Mutating a nanobody against HxsD

The target is the His-Xaa-Ser system protein HxsD, from Xanthomonadales.

Target sequence: MAPIRLSMDAGFFSAEVIARTAHRYTDHFFVELTSSDDVHVVTLTPKRDEVDSTSIEGRFRNDALDERLRERIRAETADLQVSLVQSALRQAMPTGPES

Starting nanobody, numbered sequentially rather than by an antibody scheme: EVQLQASGGGLVQPGGSLRLSCAASGITVSRALMSWYRQAPGKQREVVATITKKGTPHYQDSVEGRFTISRDMAKNTVYLQMNSLKPEDTAVYFCNAQSYYPPPAEYWGQGTQVTVSS

The two are predicted to dock like this:
Amino acid sequence: MAPIRLSMDAGFFSAEVIARTAHRYTDHFFVELTSSDDVHVVTLTPKRDEVDSTSIEGRFRNDALDERLRERIRAETADLQVSLVQSALRQAMPTGPES
Amino acid sequence: EVQLQASGGGLVQPGGSLRLSCAASGITVSRALMSWYRQAPGKQREVVATITKKGTPHYQDSVEGRFTISRDMAKNTVYLQMNSLKPEDTAVYFCNAQSYYPPPAEYWGQGTQVTVSS
């Protein structure tokens, strides 16, 4: 079965983003990732001849942009979660309980 | 507007050589991930060579040692030197640019036909 090969800039897309993106495709594709400092090379091989591979390259690129946005949102909300825990711990100190 | 103009394709015999050119405008080749893709009849488009912003080349296994990607920053042009051509290299070759300046965008050139036949 003919593989689909594409390259993604490693400075813009983290390896985690590419891996999360590729995971969306494992139902119908064998996925190979090769990473270096500058580029991720993604190879998607249809598991069966019936798998529709049309537009997969473009879909993968868009999904990677979405996963990158999700990565940034997770980082921002993690800081908030830490702040909320620290505030709760301060409220539990001897001067007063958490409201 | 970003434009990528691919040229240099043609008909060659097995073992022959061709040099493809991708002239870019509206984008600087050193500020983008520049790649050559190819699409053979009835097949999916696949990356064959990439040159990174730092100038580091990467190749698909089937072309490594035969193809060389390079760039000329003064001409804002990316090249693919193809040596020891085989019939399986017959395809339409496309230049691709990935710009990562917000908003991120991908650009494709028109294809140039490479035919390797005796």

Every structure and binding change here is a model's prediction, not a measurement.

The first mutant is S35F, in CDR1, where the serine hydrogen-bonds to target S7. If we introduce it, we see much looser predicted binding. The model cannot place the mutant reliably, and the starting design remains the current lead. Phenylalanine has no hydroxyl and probably crowds the target strand.

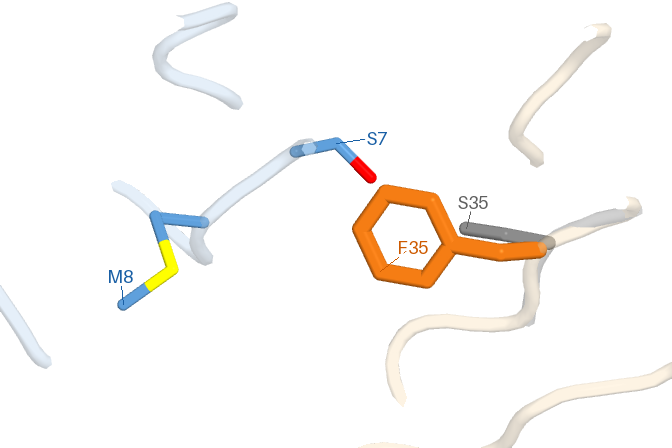
S35F overlaid on the earlier pose near target S7 and M8, with the old side chain gray, the new one orange and target residues blue. The close-ups each come from a single predicted structure, whose polar contacts are dashed; the text goes by what most predictions agree on, which may be fewer bonds.

Next come T56S, N96R and Y100F. Binder T56, in CDR2, hydrogen-bonds to target D38; in CDR3, N96 grazes target R61 and Y100 lies against target D9 and F12. Were the binder to take on all three, the result would be a large predicted loss of binding. No dependable pose emerges. Two changes are conservative, so I suspect the arginine facing target R61, though it is not tested alone.

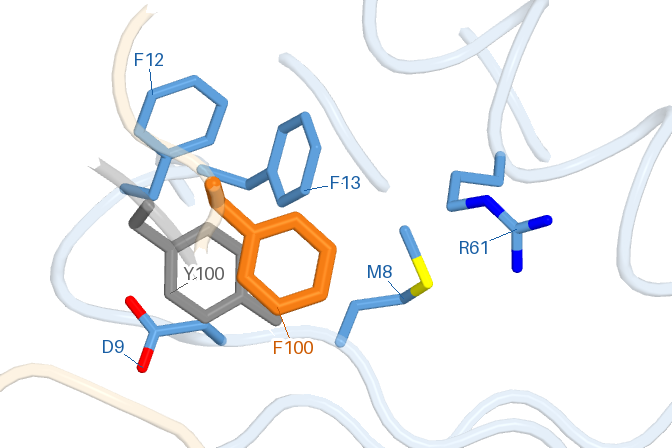
Y100F with target M8, D9, F12, F13 and R61.

L33R, T56G and Y100R alter the same CDR2 and CDR3 contacts at 56 and 100, plus the CDR1 leucine that covers target S7, M8, D9 and V39. With these present, the binder's modelled hold loosens sharply. Its placement is uncertain, but arginine may suit the partly greasy patch at M8 and V39 poorly, and glycine cannot keep the side-chain bond to D38.

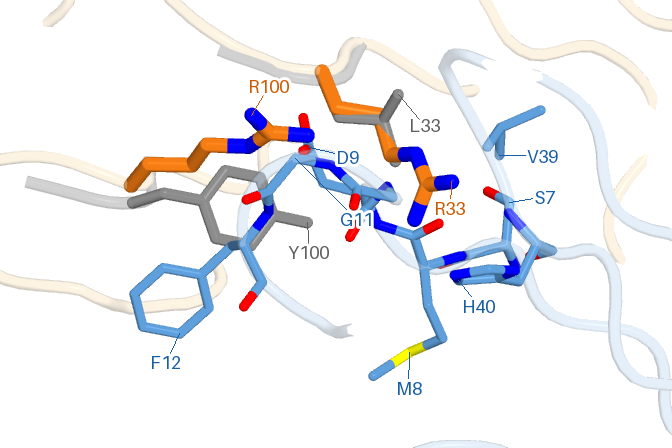
Y100R and L33R overlaid on the earlier pose, near target S7, M8, D9, F12 and V39.

L33A shortens that same leucine, while K53I replaces a CDR2 lysine salt-bridged to target D9. Against the target, this pair is a large predicted regression from the current lead. There is no trustworthy complex to inspect; lost packing, the lost charge pair or both could be responsible.

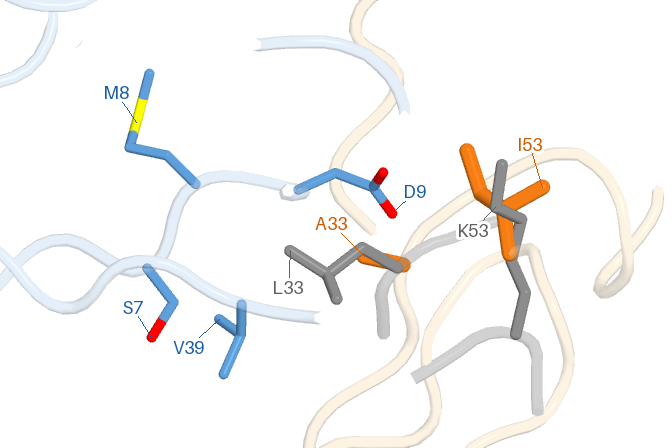
L33A and K53I with target S7, M8, D9 and V39.

The next mutant combines T50A, N96D and Q98L. Binder T50, in CDR2, hydrogen-bonds to target S7, N96 skims target R61, and Q98, in CDR3, bonds to both R61 and the S7 backbone. The predicted affinity trails the current lead's by a long way. The model finds no convincing arrangement, plausibly because alanine and leucine strip out hydrogen bonds that an aspartate near R61 cannot make up for.

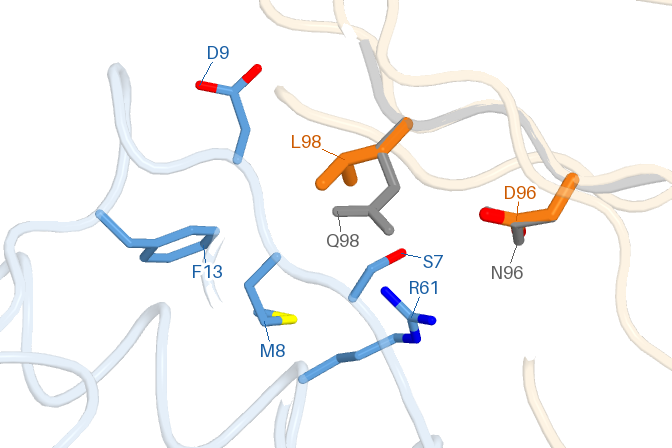
Q98L and N96D overlaid on the earlier pose, near target S7, M8 and R61.

L33V and S35Y change both CDR1 residues that meet target S7, the leucine by packing and the serine by a hydrogen bond. Following these mutations, the target is predicted to be bound far worse. The docking is again unreliable. As with phenylalanine, a ring at 35 is probably too large, even with a hydroxyl, and the smaller valine may add to the damage.

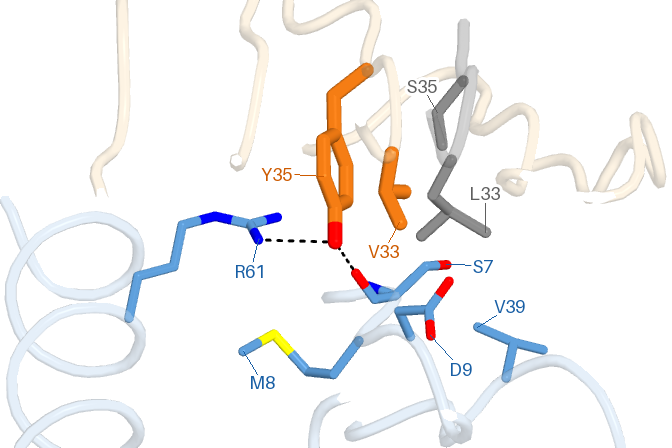
L33V and S35Y with target S7, M8, D9, V39 and R61.

Now take T52H and Y100E. Binder T52, in CDR2, touches and hydrogen-bonds to target D38, while Y100 rests against target D9 and F12. If we introduce both, we see tighter predicted binding, and this becomes the current lead. H52 stays against D38 and hydrogen-bonds to D9. E100 keeps the F12 contact, although its charge sits close to the like charge of D9. Elsewhere, binder R45 gains a backbone hydrogen bond with target R5, and binder V47 reaches target S7. Target R61 gains a backbone-mediated bond with binder S99 but loses its bond to Y37 and its salt bridge to E106. The benefit may lie in this broader resettling, and neither mutation can be credited alone.

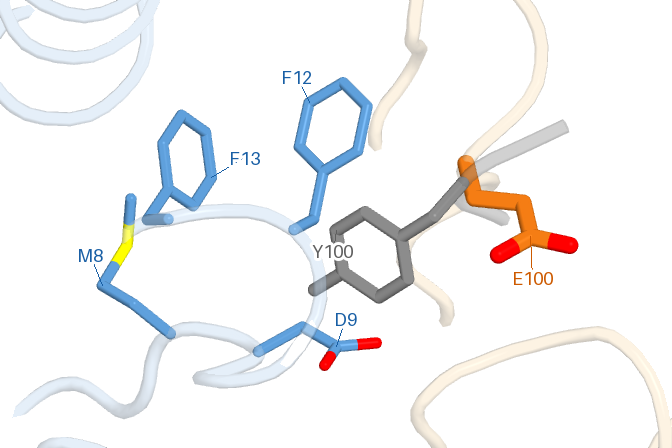
Y100E with target M8, D9, F12 and F13.

L33F replaces a leucine that, in the current lead, touches only target M8 and D9. Were the binder to take it on, the result would be improved predicted binding, so it is carried forward. F33 spans target S7, M8, D9 and V39. The broad nonpolar ring probably fills this patch better, enough to outweigh losing the S99 bond and a salt bridge between binder R45 and target E57.

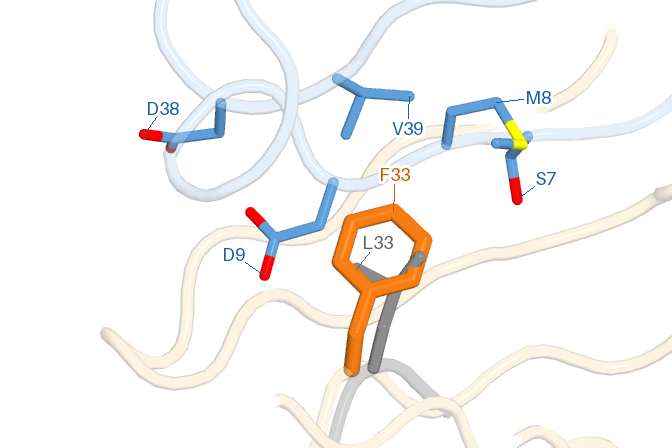
L33F with target S7, M8, D9, D38 and V39.

P103I changes a CDR3 proline with no consistent target contact. Provided it is present, the binder's predicted hold tightens, and it joins the current lead. The isoleucine makes no lasting contact either, but nearby binder A105 gains a backbone hydrogen bond to target R61. Removing the proline may let the loop settle differently.

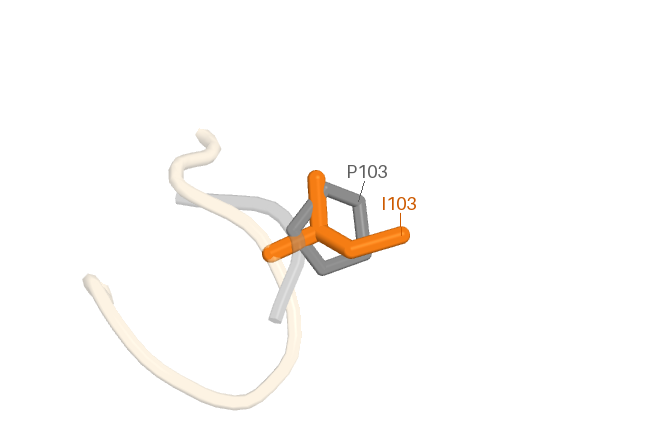
P103I, with no target residue close enough to be drawn.

Q98E and S99P change the glutamine bonded to target R61 and the S7 backbone, and its neighbour, which only brushes R61. This mutant is a steep predicted regression from the current lead. It has no well-defined pose. Glutamate cannot donate a hydrogen bond as the amide can, and proline may distort the loop.

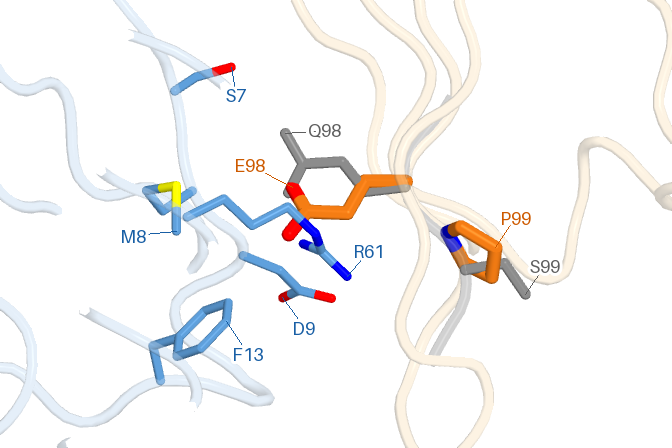
Q98E and S99P overlaid on the earlier pose, near target S7, D9 and R61.

T56V, E100K and A105L come together. By now binder T56 scarcely reaches target D38, E100 lies against target F12 and forms a salt bridge with R61, and A105 has its backbone bond to R61. The computed affinity falls far short of the current lead's. The complex is unresolved, but turning an attraction to R61 into a repulsion is a likely cause.

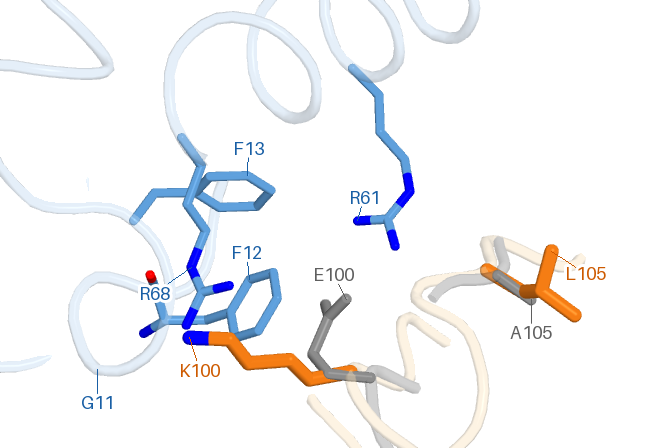
E100K and A105L overlaid on the earlier pose, near target F12, R61 and R68.

F33Y adds a hydroxyl to the ring covering target S7, M8, D9 and V39. Following it, the target is predicted to be bound far worse than by the current lead. The model loses confidence in the placement, and here one mutation is responsible. Perhaps the hydroxyl has no room, or is buried without a partner.

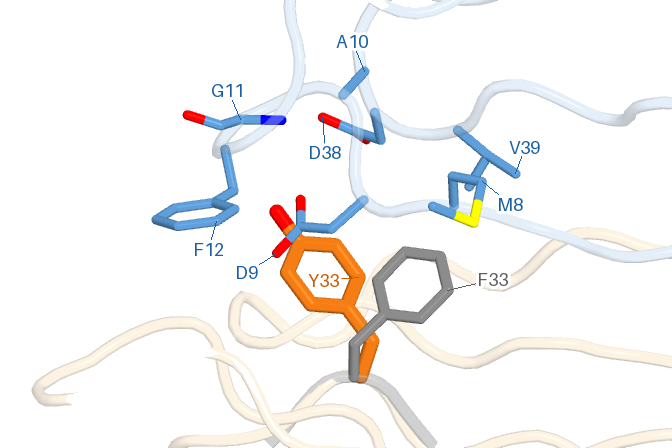
F33Y overlaid on the earlier pose, near target M8, D9, D38 and V39.

K53H and E100M replace the binder residues salt-bridged to target D9 and R61, respectively. If we introduce them, we see much weaker predicted binding, with no credible docking. Histidine is mostly neutral and methionine uncharged, so both charge pairs presumably disappear, whatever packing methionine might offer target F12.

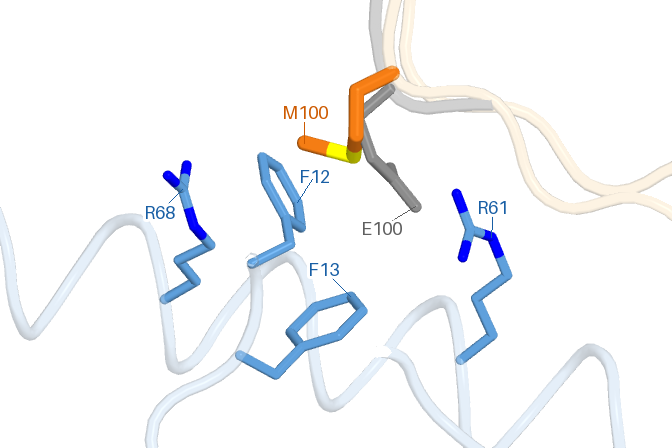
E100M overlaid on the earlier pose, near target F12, F13, R61 and R68.

Next are F33V, T56L and P104F. Binder F33 covers the patch around target M8, T56 is at the fringe of target D38, and P104, in CDR3, sits against target L65. Were the binder to take these on, it would suffer a large predicted loss of binding. The pose is too uncertain to read. Valine probably underfills the space at 33, while phenylalanine at 104 may crowd the target helix.

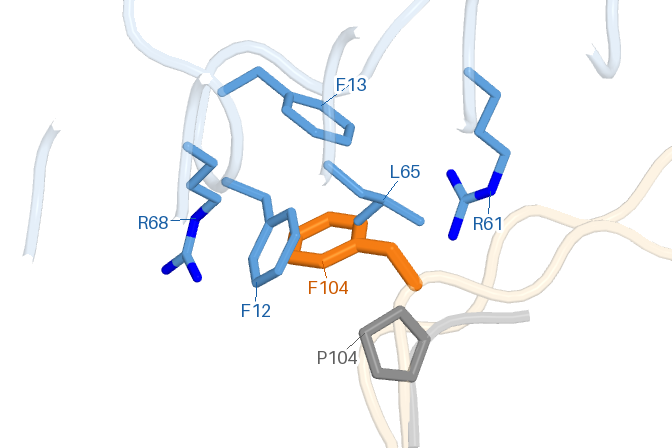
P104F overlaid on the earlier pose, near target F12, R61, L65 and R68.

Q98L, E100I and P104Q all fall in CDR3, where Q98 bonds to target S7 and R61, E100 meets target F12 and R61, and P104 touches target L65. With all three present, the modelled hold loosens greatly. No stable placement is found. The likely trouble is mismatched chemistry: R61 loses two polar partners while greasy L65 is offered a polar one.

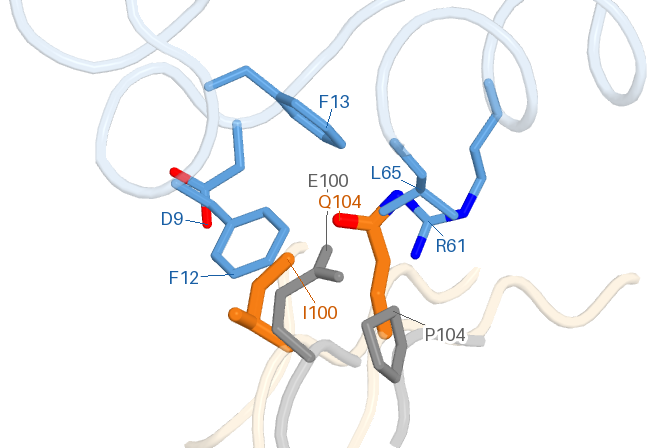
E100I and P104Q overlaid on the earlier pose, near target F12, R61 and L65.

H52T restores the original threonine, alongside T56I and S99D. Binder H52 bonds to target D9 and touches D38, while T56 and S99 only graze target D38 and R61, respectively. The mutant is a predicted improvement on the current lead and replaces it. T52 keeps the D38 contact without the D9 bond, I56 remains marginal, and D99 has no persistent contact. Binder H58 also loses touch with D38, and Q98 loses its bond to R61. These contacts do not explain the gain, though they suggest the histidine's bond is dispensable.

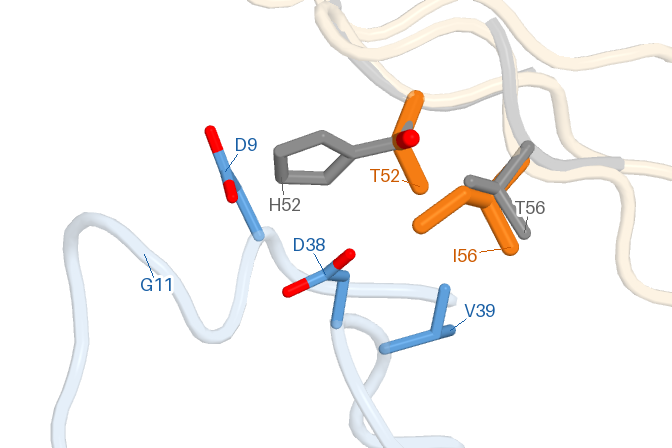
H52T and T56I with target D9, G11, D38 and V39.

That mutant is the best overall, carrying L33F, T56I, S99D, Y100E and P103I. It has a confidently modelled interface and is predicted to bind far better than the start.

Final sequence: EVQLQASGGGLVQPGGSLRLSCAASGITVSRAFMSWYRQAPGKQREVVATITKKGIPHYQDSVEGRFTISRDMAKNTVYLQMNSLKPEDTAVYFCNAQDEYPIPAEYWGQGTQVTVSS

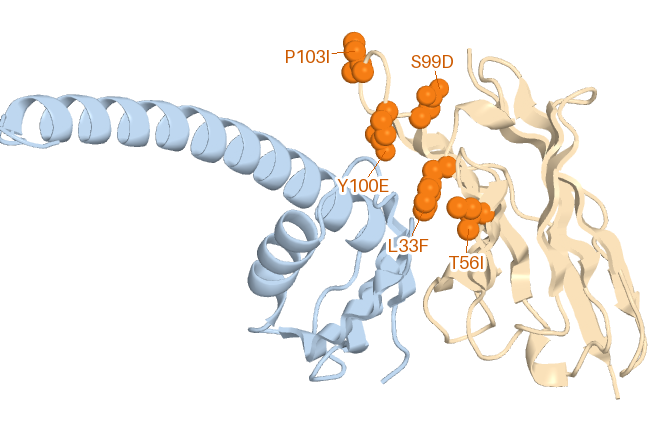
The whole final complex, with the target pale blue, the binder pale orange and side chains that differ from the start as orange spheres.

The predictions favor a binder that follows the target strand from R5 to D9. Framework R45 and V47 pair with the R5 backbone, E46 meets its charge, and Y37 bonds to the S7 backbone, though none of these is mutated here. Around target S7, the favored side chains are small hydroxyls at binder 35 and 50 and an amide at 98. Phenylalanine does best at 33, over target M8 and V39.

The favored design also offers lysines at 53 and 54 to target D9 and D38, glutamate at 100 to target R61, and Y101 and P104 to target F12, with the proline also meeting L65. Isoleucine beats proline at 103, apparently indirectly. The clearest things to avoid are a ring at 35 and tyrosine at 33. On weaker evidence from combined mutations, the predictions also disfavor small or charged residues at 33, replacing K53 or Q98, and positive charge near target R61.